Antibody recognition of a putative phage metallopeptidase domain

The surface this antibody covers is a patchwork of loops, helical segments and a short strand, where basic side chains lie among tyrosines and histidines. It belongs to a putative phage metallopeptidase domain-containing protein.

Target sequence: MRVRSVAKRVKFEFESAEDVKERIHEIVNKLDLGHVDVINVYCVRSTGSGARAYARIWGLSKIFQFAAGFKPTYVIEVLSHYYDKLSEEEKIKVLIHELMHIPKTFSGALKPHSGKHHRINSREVNKLFQQYMEVDL

Starting antibody Fv: VH: QVQLVQSGAEVKKPGASVKVSCKASGYTFTSYYINWVRQATGQGLEWMGWISPDGDFTGYAQKFQGRVTMTRNTSISTAYMELSSLRSEDTAVYYCARDRLQFFSWYFDYWGQGTTVTVSS VL: QSVLTQPPSVSAAPGQKVTISCSGSSSNIGNYGVSWYQQLPGTAPKLLIYDDDKRPSGIPDRFSGSKSGTSATLGITGLQTGDEADYYCGTPDSFGEDSFVFGGGTKLTVL

Predicted complex (target, then binder):
């Protein structure tokens, strides 16, 4: 008989995140992110994730788009244990950060934090957050 | 009042393993990551990795991947770092330090006193 | 070789000011807050500055931090003989996304 040593793991689960979806729509509108097709940006909340992050963004890879006939699609995942404890300002900044990974082509690919023609860092996030705060009074 | 108290000095032979403990007090242990940082004599600080607040996840520096194991026992507020297949180059002071997840931010506000590990033939 | 570059040593007389630089890249200093640590001889590191320019409680205001682009600076005014120590910058590095890096350290001598 083989004794299997299995470390107990926190159950990893997703659920729909309507609050995040509403916030994404608002941010895209206020920042005039015309390349972001919000219908094809899905938002989920995860529990039990070990990632050292408040949120992550996922792009539907081209092979899945081709094989299953899907449009370019993104998923923004908030990690419930960390994200839900943030202030409203911090939540907005986290979501702005994830949106900055979406390329102008809206292709399902993700921009890295640094590239030849862009940067995704706290300074750029704060700049966009100030623009967000200045819209509509 | 936050304290991180580490186990005592160790002398090991090449090829052995060492396990250093770090006992926390004065704060909610399960709200913080524990990181391990080492420093060879006359050298700089070298980050080794972290263990998550609940102990379910770890992240190791690539240099130590495969030789280091970080664990924690939340019931006694203690974290552990085990380094295997020791070499003379592993002779260093090993520190534990805490942090918590923050927006674009990662810093160590409290450190253990250090544990000297000597690897000699 | 350190990802974050610091001068190996600096010196100044008591009462004077020094600055210690920390040069990085967009994957670390450009993305994340910089922290600074003081290590007195024979002791553990101690946090001096976090998030570029903030001081934890108990750190006197003669210690200051700043950042410009991918470079950070620690400033120390009113130097005292007790400030003689090694100083390290540190920050996350997004190249691995779960990595932290320290500068090589700077030895401050108070003459």
């Amino acid at each position: 008989m083989r004794v299997r040593s299995v470390a107990k793991r926190v159950k990893f689960e997703f659920e729909s995140a309507e609050d995040v979806k509403e916030r994404i729509h608002e941010i895209v509108n206020k920042l005039d992110l015309g390349h972001v097709d919000v219908i094809n940006v899905y938002c989920v909340r995860s529990t039990g994730s070990g990632a050292r992050a408040y949120a992550r963004i996922w792009g539907l890879s081209k092979i899945f788009q081709f094989a299953a006939g899907f449009k370019p699609t993104y998923v923004i995942e908030v990690l419930s244990h960390y994200y839900d404890k943030l202030s409203e300002e911090e939540k907005i900044k986290v979501l702005i950060h994830e949106l900055m990974h979406i390329p102008k082509t809206f292709s399902g690919a993700l921009k890295p934090h640094s590239g030849k023609h862009h940067r995704i860092n706290s300074r750029e996030v704060n700049k966009l957050f100030q623009q967000y705060m200045e819209v509509d009074l | 009042q936050v304290q991180l108290v580490q186990s005592g000095a160790e002398v090991k032979k090449p090829g052995a393993s060492v396990k250093v403990s770090c006992k926390a007090s004065g704060y909610t242990f399960t709200s913080y990551y524990i990181n391990w940082v080492r420093q060879a004599t006359g050298q700089g600080l070298e980050w080794m990795g972290w263990i998550s607040p609940d102990g379910d996840f770890t992240g190791y520096a690539q240099k130590f991947q495969g030789r280091v194991t970080m664990t924690r026992n939340t019931s006694i507020s203690t974290a552990y770092m085990e380094l295997s297949s020791l070499r003379s180059e592993d002779t260093a002071v090993y520190y534990c330090a805490r942090d918590r997840l923050q927006f674009f931010s990662w810093y160590f506000d409290y450190w253990g006193q250090g544990t000297t590990v000597t690897v000699s033939s | 070789q350190s990802v974050l570059t610091q001068p190996p040593s600096v010196s100044a007389a008591p009462g004077q000011k020094v600055t210690i630089s920390c040069s990085g890249s967009s994957s670390n200093i450009g993305n994340y807050g910089v922290s600074w640590y003081q290590q007195l001889p024979g002791t553990a590191p101690k946090l001096l500055i976090y998030d570029d320019d903030k001081r934890p409680s108990g750190i006197p205001d003669r210690f200051s931090g700043s950042k410009s682009g991918t470079s950070a600076t620690l400033g120390i005014t009113g130097l005292q003989t007790g400030d003689e120590a090694d100083y390290y910058c540190g920050t996350p590095d997004s190249f691995g996304e779960d990595s932290f890096v320290f500068g090589g350290g700077t030895k401050l001598t108070v003459l």

All structures and binding outcomes described here come from computation, not from measurement. Residues are numbered sequentially along each chain. Each candidate is made from, and compared with, the best design so far, called the template.

1. Heavy-chain Asp56→Ser + Leu101→Phe alters a CDR-H2 residue that grazes target Lys8 and a CDR-H3 residue nestled among target Arg52, Ala53, Tyr54 and Tyr82. Predicted affinity is lower, and the starting design remains the template. No reliable binding orientation emerges. The ring may crowd the leucine's site, but the two changes cannot be separated.

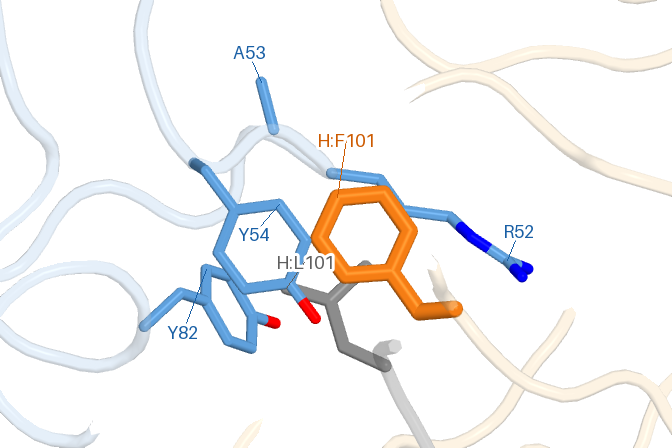
Heavy-chain Leu101→Phe beside target Arg52, Ala53, Tyr54 and Tyr82, with the old side chain gray, the new one orange and target residues blue. The close-ups each come from a single predicted structure, whose polar contacts are dashed; a bond that most other predictions lack is treated as absent in the text.

2. Heavy-chain Phe57→Tyr + Trp106→Tyr replaces two aromatics: the first brushes target Gly48 and Ser49, and the second lies against target Arg52. The result is a predicted loss, with the antibody's placement uncertain. A smaller ring at 106 might cover the arginine less well, although either change could be responsible.

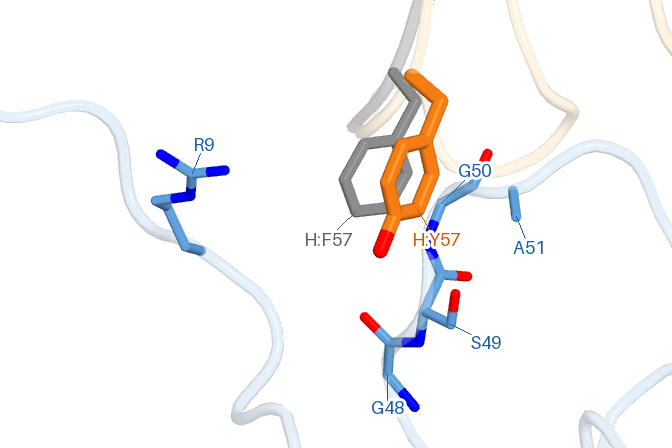
Heavy-chain Phe57→Tyr, overlaid on the template's pose, near target Arg9 and Gly48 to Ala51.

3. Heavy-chain Arg100→Asp reverses a CDR-H3 charge in marginal contact with target Arg52. Predicted affinity falls, and the complex has no dependable geometry. An acid near an arginine might seem attractive, and the contacts do not explain the loss.

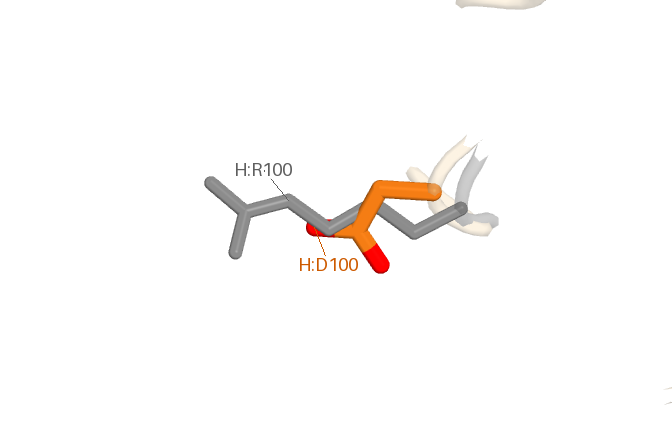
Heavy-chain Arg100→Asp, overlaid on the template's pose, with no target residue close enough to draw.

4. Heavy-chain Leu101→Tyr puts a phenol where leucine meets target Arg52, Ala53, Tyr54 and Tyr82. A predicted loss follows, without a well-defined complex. Since this change stands alone, it suggests that the site suits a branched aliphatic group better than a longer, flat ring.

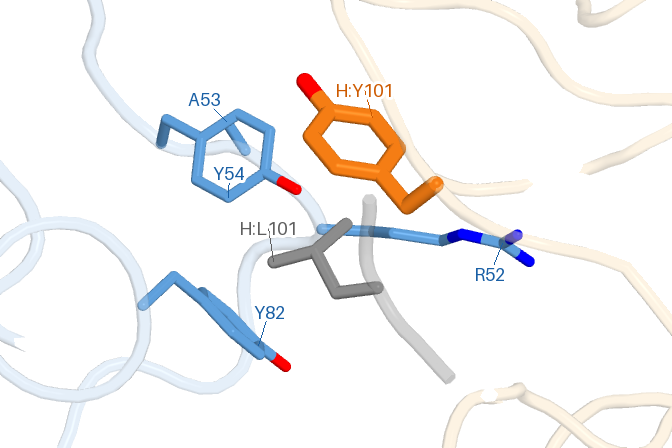
Heavy-chain Leu101→Tyr among target Arg52, Ala53, Tyr54 and Tyr82.

5. Heavy-chain Leu101→Asp + light-chain Ser94→Asp introduces one acid at that same site and another at a CDR-L3 position lacking steady target contact. Predicted affinity is far lower, and the antibody cannot be placed with confidence. Trading leucine's packing for a partly buried charge is probably costly, though the light-chain change may contribute.

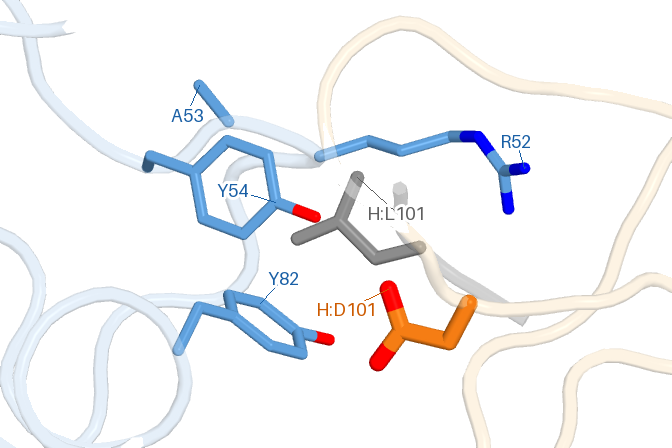
Heavy-chain Leu101→Asp, overlaid on the template's pose, with target Arg52, Ala53, Tyr54 and Tyr82.

6. Heavy-chain Tyr33→Phe removes the hydroxyl from a CDR-H1 residue that rests on target Arg52 and hydrogen-bonds to target Tyr82. This brings a predicted gain and becomes the template. The binding orientation shifts, and the ring now lies against both target residues. Nonpolar contact with Tyr82 appears to be worth more here than the hydrogen bond.

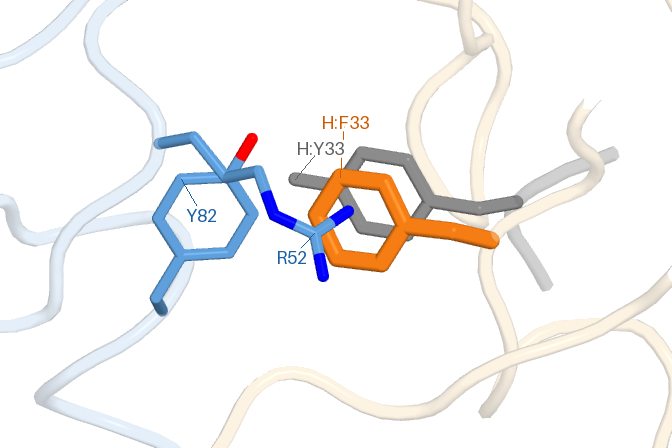
Heavy-chain Tyr33→Phe beside target Arg52 and Tyr82.

7. Heavy-chain Phe33→Tyr + Asp99→Glu restores the hydroxyl beside target Arg52 and Tyr82 and lengthens the acid that forms a salt bridge with Arg52. The predicted loss is large, leaving no trustworthy pose. Reversion alone would only undo the preceding gain, so glutamate probably adds a penalty, perhaps because its extra methylene misplaces the carboxylate.

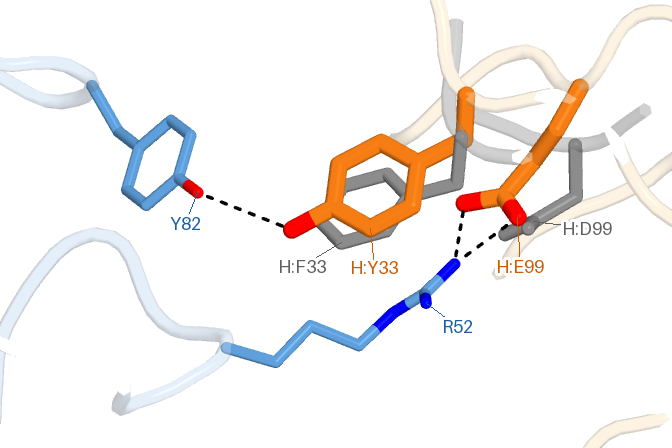
Heavy-chain Phe33→Tyr + Asp99→Glu with target Arg52 and Tyr82.

8. Heavy-chain Phe33→Leu substitutes an aliphatic group for the ring touching target Arg52 and Tyr82. Predicted affinity is lower, so phenylalanine stays. In a shifted pose, leucine reaches only the arginine. Hydrophobicity alone seems insufficient, and spanning both residues may take the breadth of a ring.

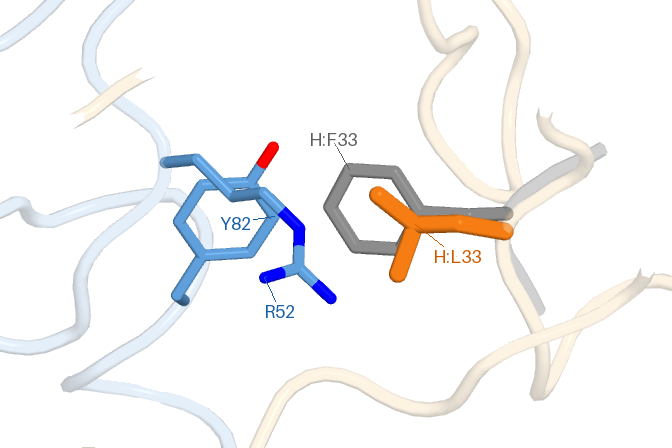
Heavy-chain Phe33→Leu beside target Arg52 and Tyr82.

9. Light-chain Gly96→Pro changes a CDR-L3 residue with no persistent target contact. Predicted affinity is higher, and this candidate becomes the template. Proline lies against target Met1, Arg2 and Val3. Target Arg2 also gains packing from light-chain Glu97 and a salt bridge from light-chain Asp98, while heavy-chain Gln65 meets target Arg4. By restricting the backbone, proline plausibly holds the loop in a shape that fits the target's N-terminal segment.

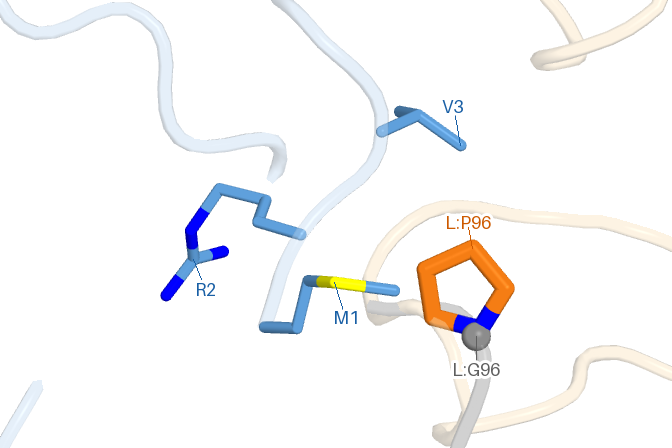
Light-chain Gly96→Pro with target Met1, Arg2 and Val3.

10. Heavy-chain Thr58→Val + light-chain Asp98→Phe makes two polar positions nonpolar. The threonine's backbone hydrogen-bonds to target Ser5 and Val6, while the aspartate pairs with target Arg2 and bonds to the backbone of target Arg52. Together they give a predicted loss. The pose moves, neither new residue keeps steady contact, and heavy-chain contacts with target Val3, Ala7 and Lys8 disappear. Phenylalanine cannot replace the acid's polar bonds, but its share of the loss is unresolved.

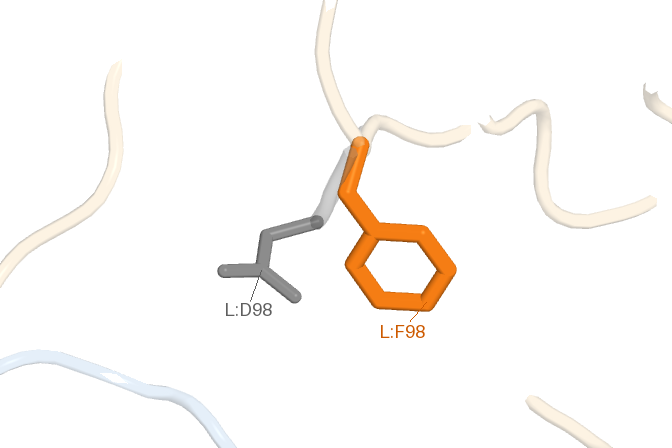
Light-chain Asp98→Phe, with the template overlaid on the new pose and no target residue close enough to draw.

11. Light-chain Glu97→Trp replaces a residue that touches target Met1 and Arg2 and makes backbone-to-backbone hydrogen bonds with target Met1 and Val3. Predicted affinity drops. Tryptophan keeps only the packing against Met1. Light-chain Pro96 loses target Met1 and Val3, and light-chain Asp98 loses its bond to target Arg52. The bulky indole probably disturbs the fit of the whole loop.

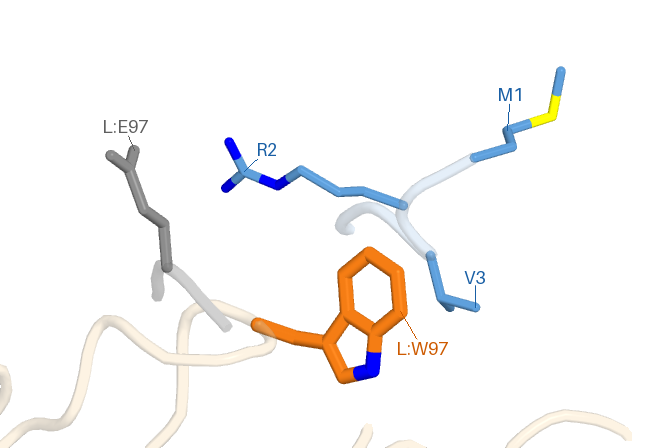
Light-chain Glu97→Trp, with the template overlaid on the new pose, near target Met1, Arg2 and Val3.

12. Light-chain Asn31→Leu exchanges a CDR-L1 amide resting on target His113 for a hydrocarbon of similar size. The outcome is a predicted loss. Leucine still touches the histidine, but heavy-chain Phe104 loses contact with target Val125. The histidine may prefer a polar neighbor, although the contacts do not establish this.

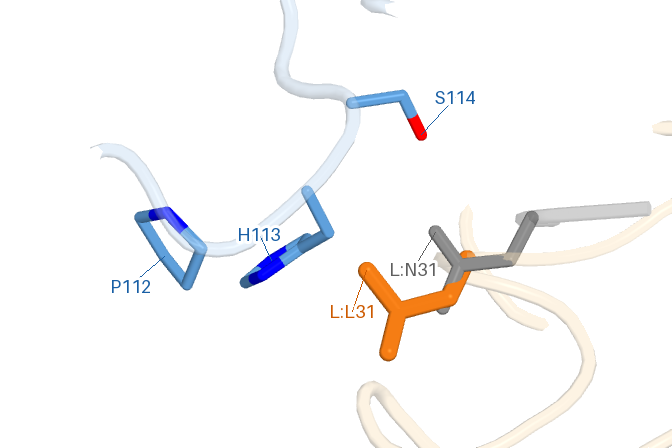
Light-chain Asn31→Leu beside target Pro112, His113 and Ser114.

13. Heavy-chain Gly59→Leu adds a side chain where CDR-H2 skims target Val3 and Arg4. Predicted affinity is essentially unchanged, and the template is kept. Target Arg4 gains packing from the leucine and a salt bridge from light-chain Asp98. Heavy-chain Phe57 trades target Ala7 and His81 for Val6, and heavy-chain Trp47 leaves target Val3. The contacts gained and lost apparently cancel.

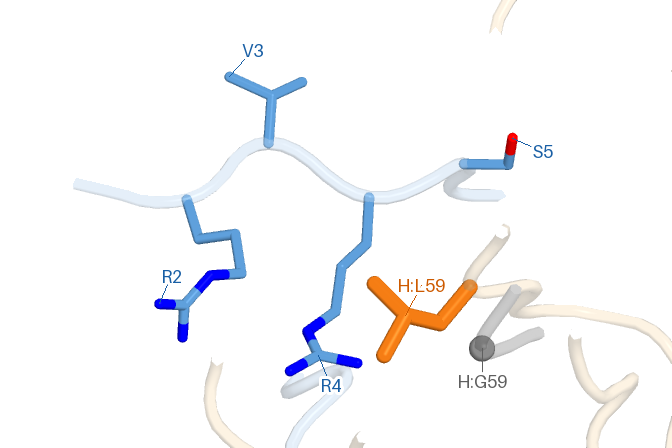
Heavy-chain Gly59→Leu alongside target Arg2, Val3, Arg4 and Ser5.

14. Heavy-chain Phe57→Tyr + Phe104→Val alters two broadly engaged rings. The first now touches target Ala7, Gly48 to Gly50 and His81, and the second touches target His97, His113, Ile120 to Ser122 and Val125. The pair yields a predicted gain, and both changes enter the template. Tyrosine keeps its predecessor's contacts and adds a hydrogen bond to the Gly48 backbone. Valine touches only His113 and Asn121, light-chain Asn31 gains a bond to the target His113 backbone, and heavy-chain Thr58 loses one to target Ser5. The new bonds may explain the gain, but neither change is isolated, and the same tyrosine accompanies a loss in candidate 2, with another partner and template.

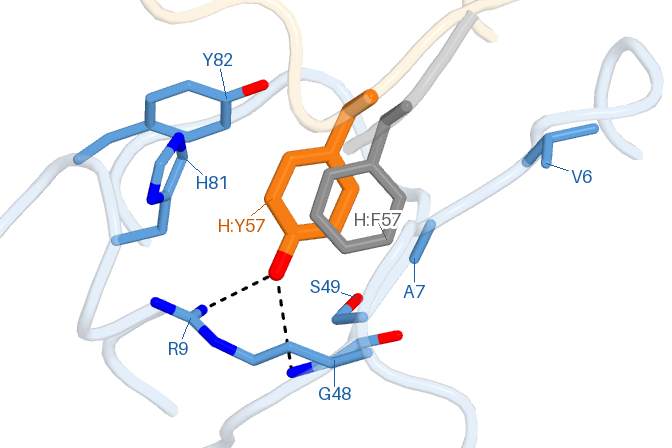
Heavy-chain Phe57→Tyr near target Ala7, Gly48, Ser49 and His81.

15. Heavy-chain Asp99→Leu removes the carboxylate paired with target Arg52. Predicted affinity is far lower, and no convincing complex is found. Taken with the glutamate in candidate 7, this suggests that the salt bridge depends on both the charge and the short reach of aspartate.

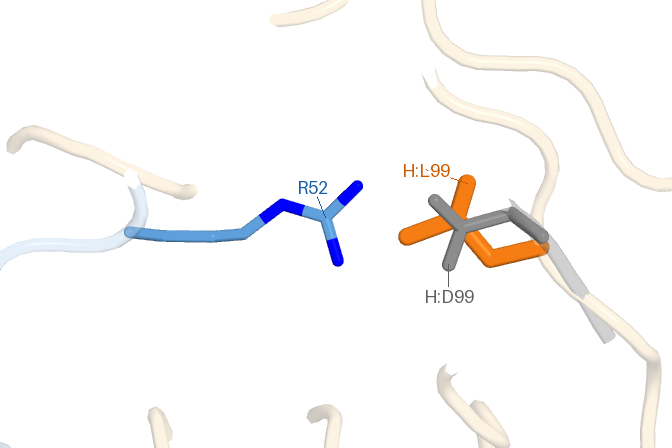
Heavy-chain Asp99→Leu, overlaid on the template's pose, beside target Arg52.

16. Light-chain Asp98→Gln puts a neutral amide in place of the acid linking target Arg2 and the backbone of target Arg52. A predicted loss results. Glutamine preserves the backbone hydrogen bond but not the salt bridge, and the heavy chain loses contacts with target Val3, Lys8 and His81. As the phenylalanine in candidate 10 also suggests, negative charge probably matters here.

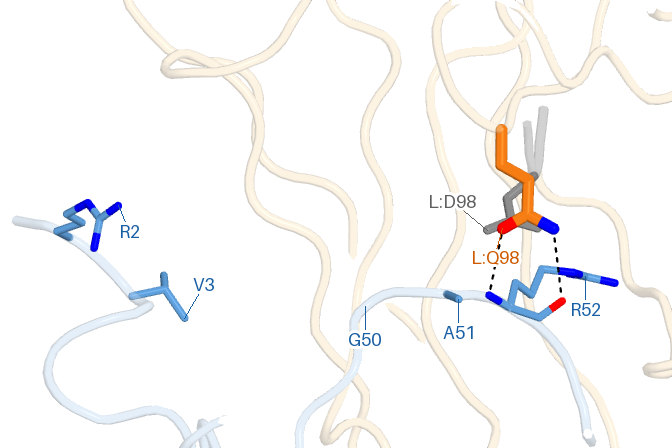
Light-chain Asp98→Gln with target Arg2, Val3 and Gly50 to Arg52.

The best design overall is candidate 14, which carries heavy-chain Tyr33→Phe + Phe57→Tyr + Phe104→Val and light-chain Gly96→Pro. Its predicted affinity is far higher than that of the starting design, and its interface is modelled with confidence.

Final sequence: VH: QVQLVQSGAEVKKPGASVKVSCKASGYTFTSYFINWVRQATGQGLEWMGWISPDGDYTGYAQKFQGRVTMTRNTSISTAYMELSSLRSEDTAVYYCARDRLQFVSWYFDYWGQGTTVTVSS VL: QSVLTQPPSVSAAPGQKVTISCSGSSSNIGNYGVSWYQQLPGTAPKLLIYDDDKRPSGIPDRFSGSKSGTSATLGITGLQTGDEADYYCGTPDSFPEDSFVFGGGTKLTVL

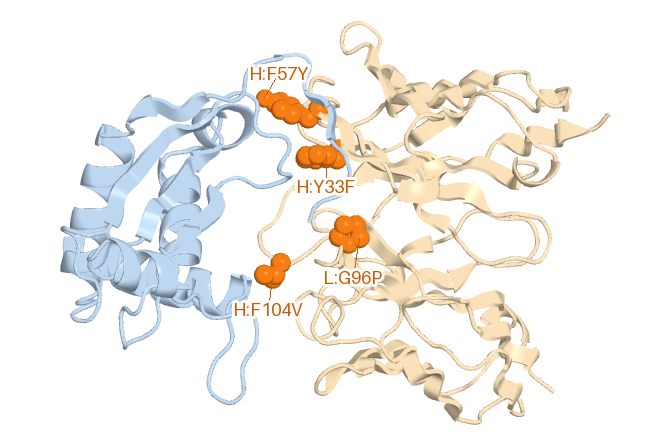
The final complex, with the target pale blue, the antibody pale orange and side chains that differ from the start as orange spheres.

The predictions favor a binder that surrounds target Arg52 and Tyr82. On the heavy chain, this means a short acid at 99, phenylalanine at 33 and leucine at 101, with Trp50 and Trp106 also lying against the arginine. Farther out, they favor heavy-chain Tyr57 and Val104 as a pair, and polar light-chain Asn31 beside target His113.

The target's N-terminal segment offers a second hold, much of it through backbone hydrogen bonds from heavy-chain Asp56, Thr58 and Tyr60 and light-chain Glu97. Here the predictions favor a rigid proline at light-chain 96 and an acid at light-chain 98 facing target Arg2.

They disfavor lengthening or neutralizing heavy-chain Asp99, reversing the charge of heavy-chain Arg100, and placing a ring or, probably, a charge at heavy-chain 101. On the light chain, they disfavor leucine at 31, a bulky aromatic at 97 and loss of the charge at 98.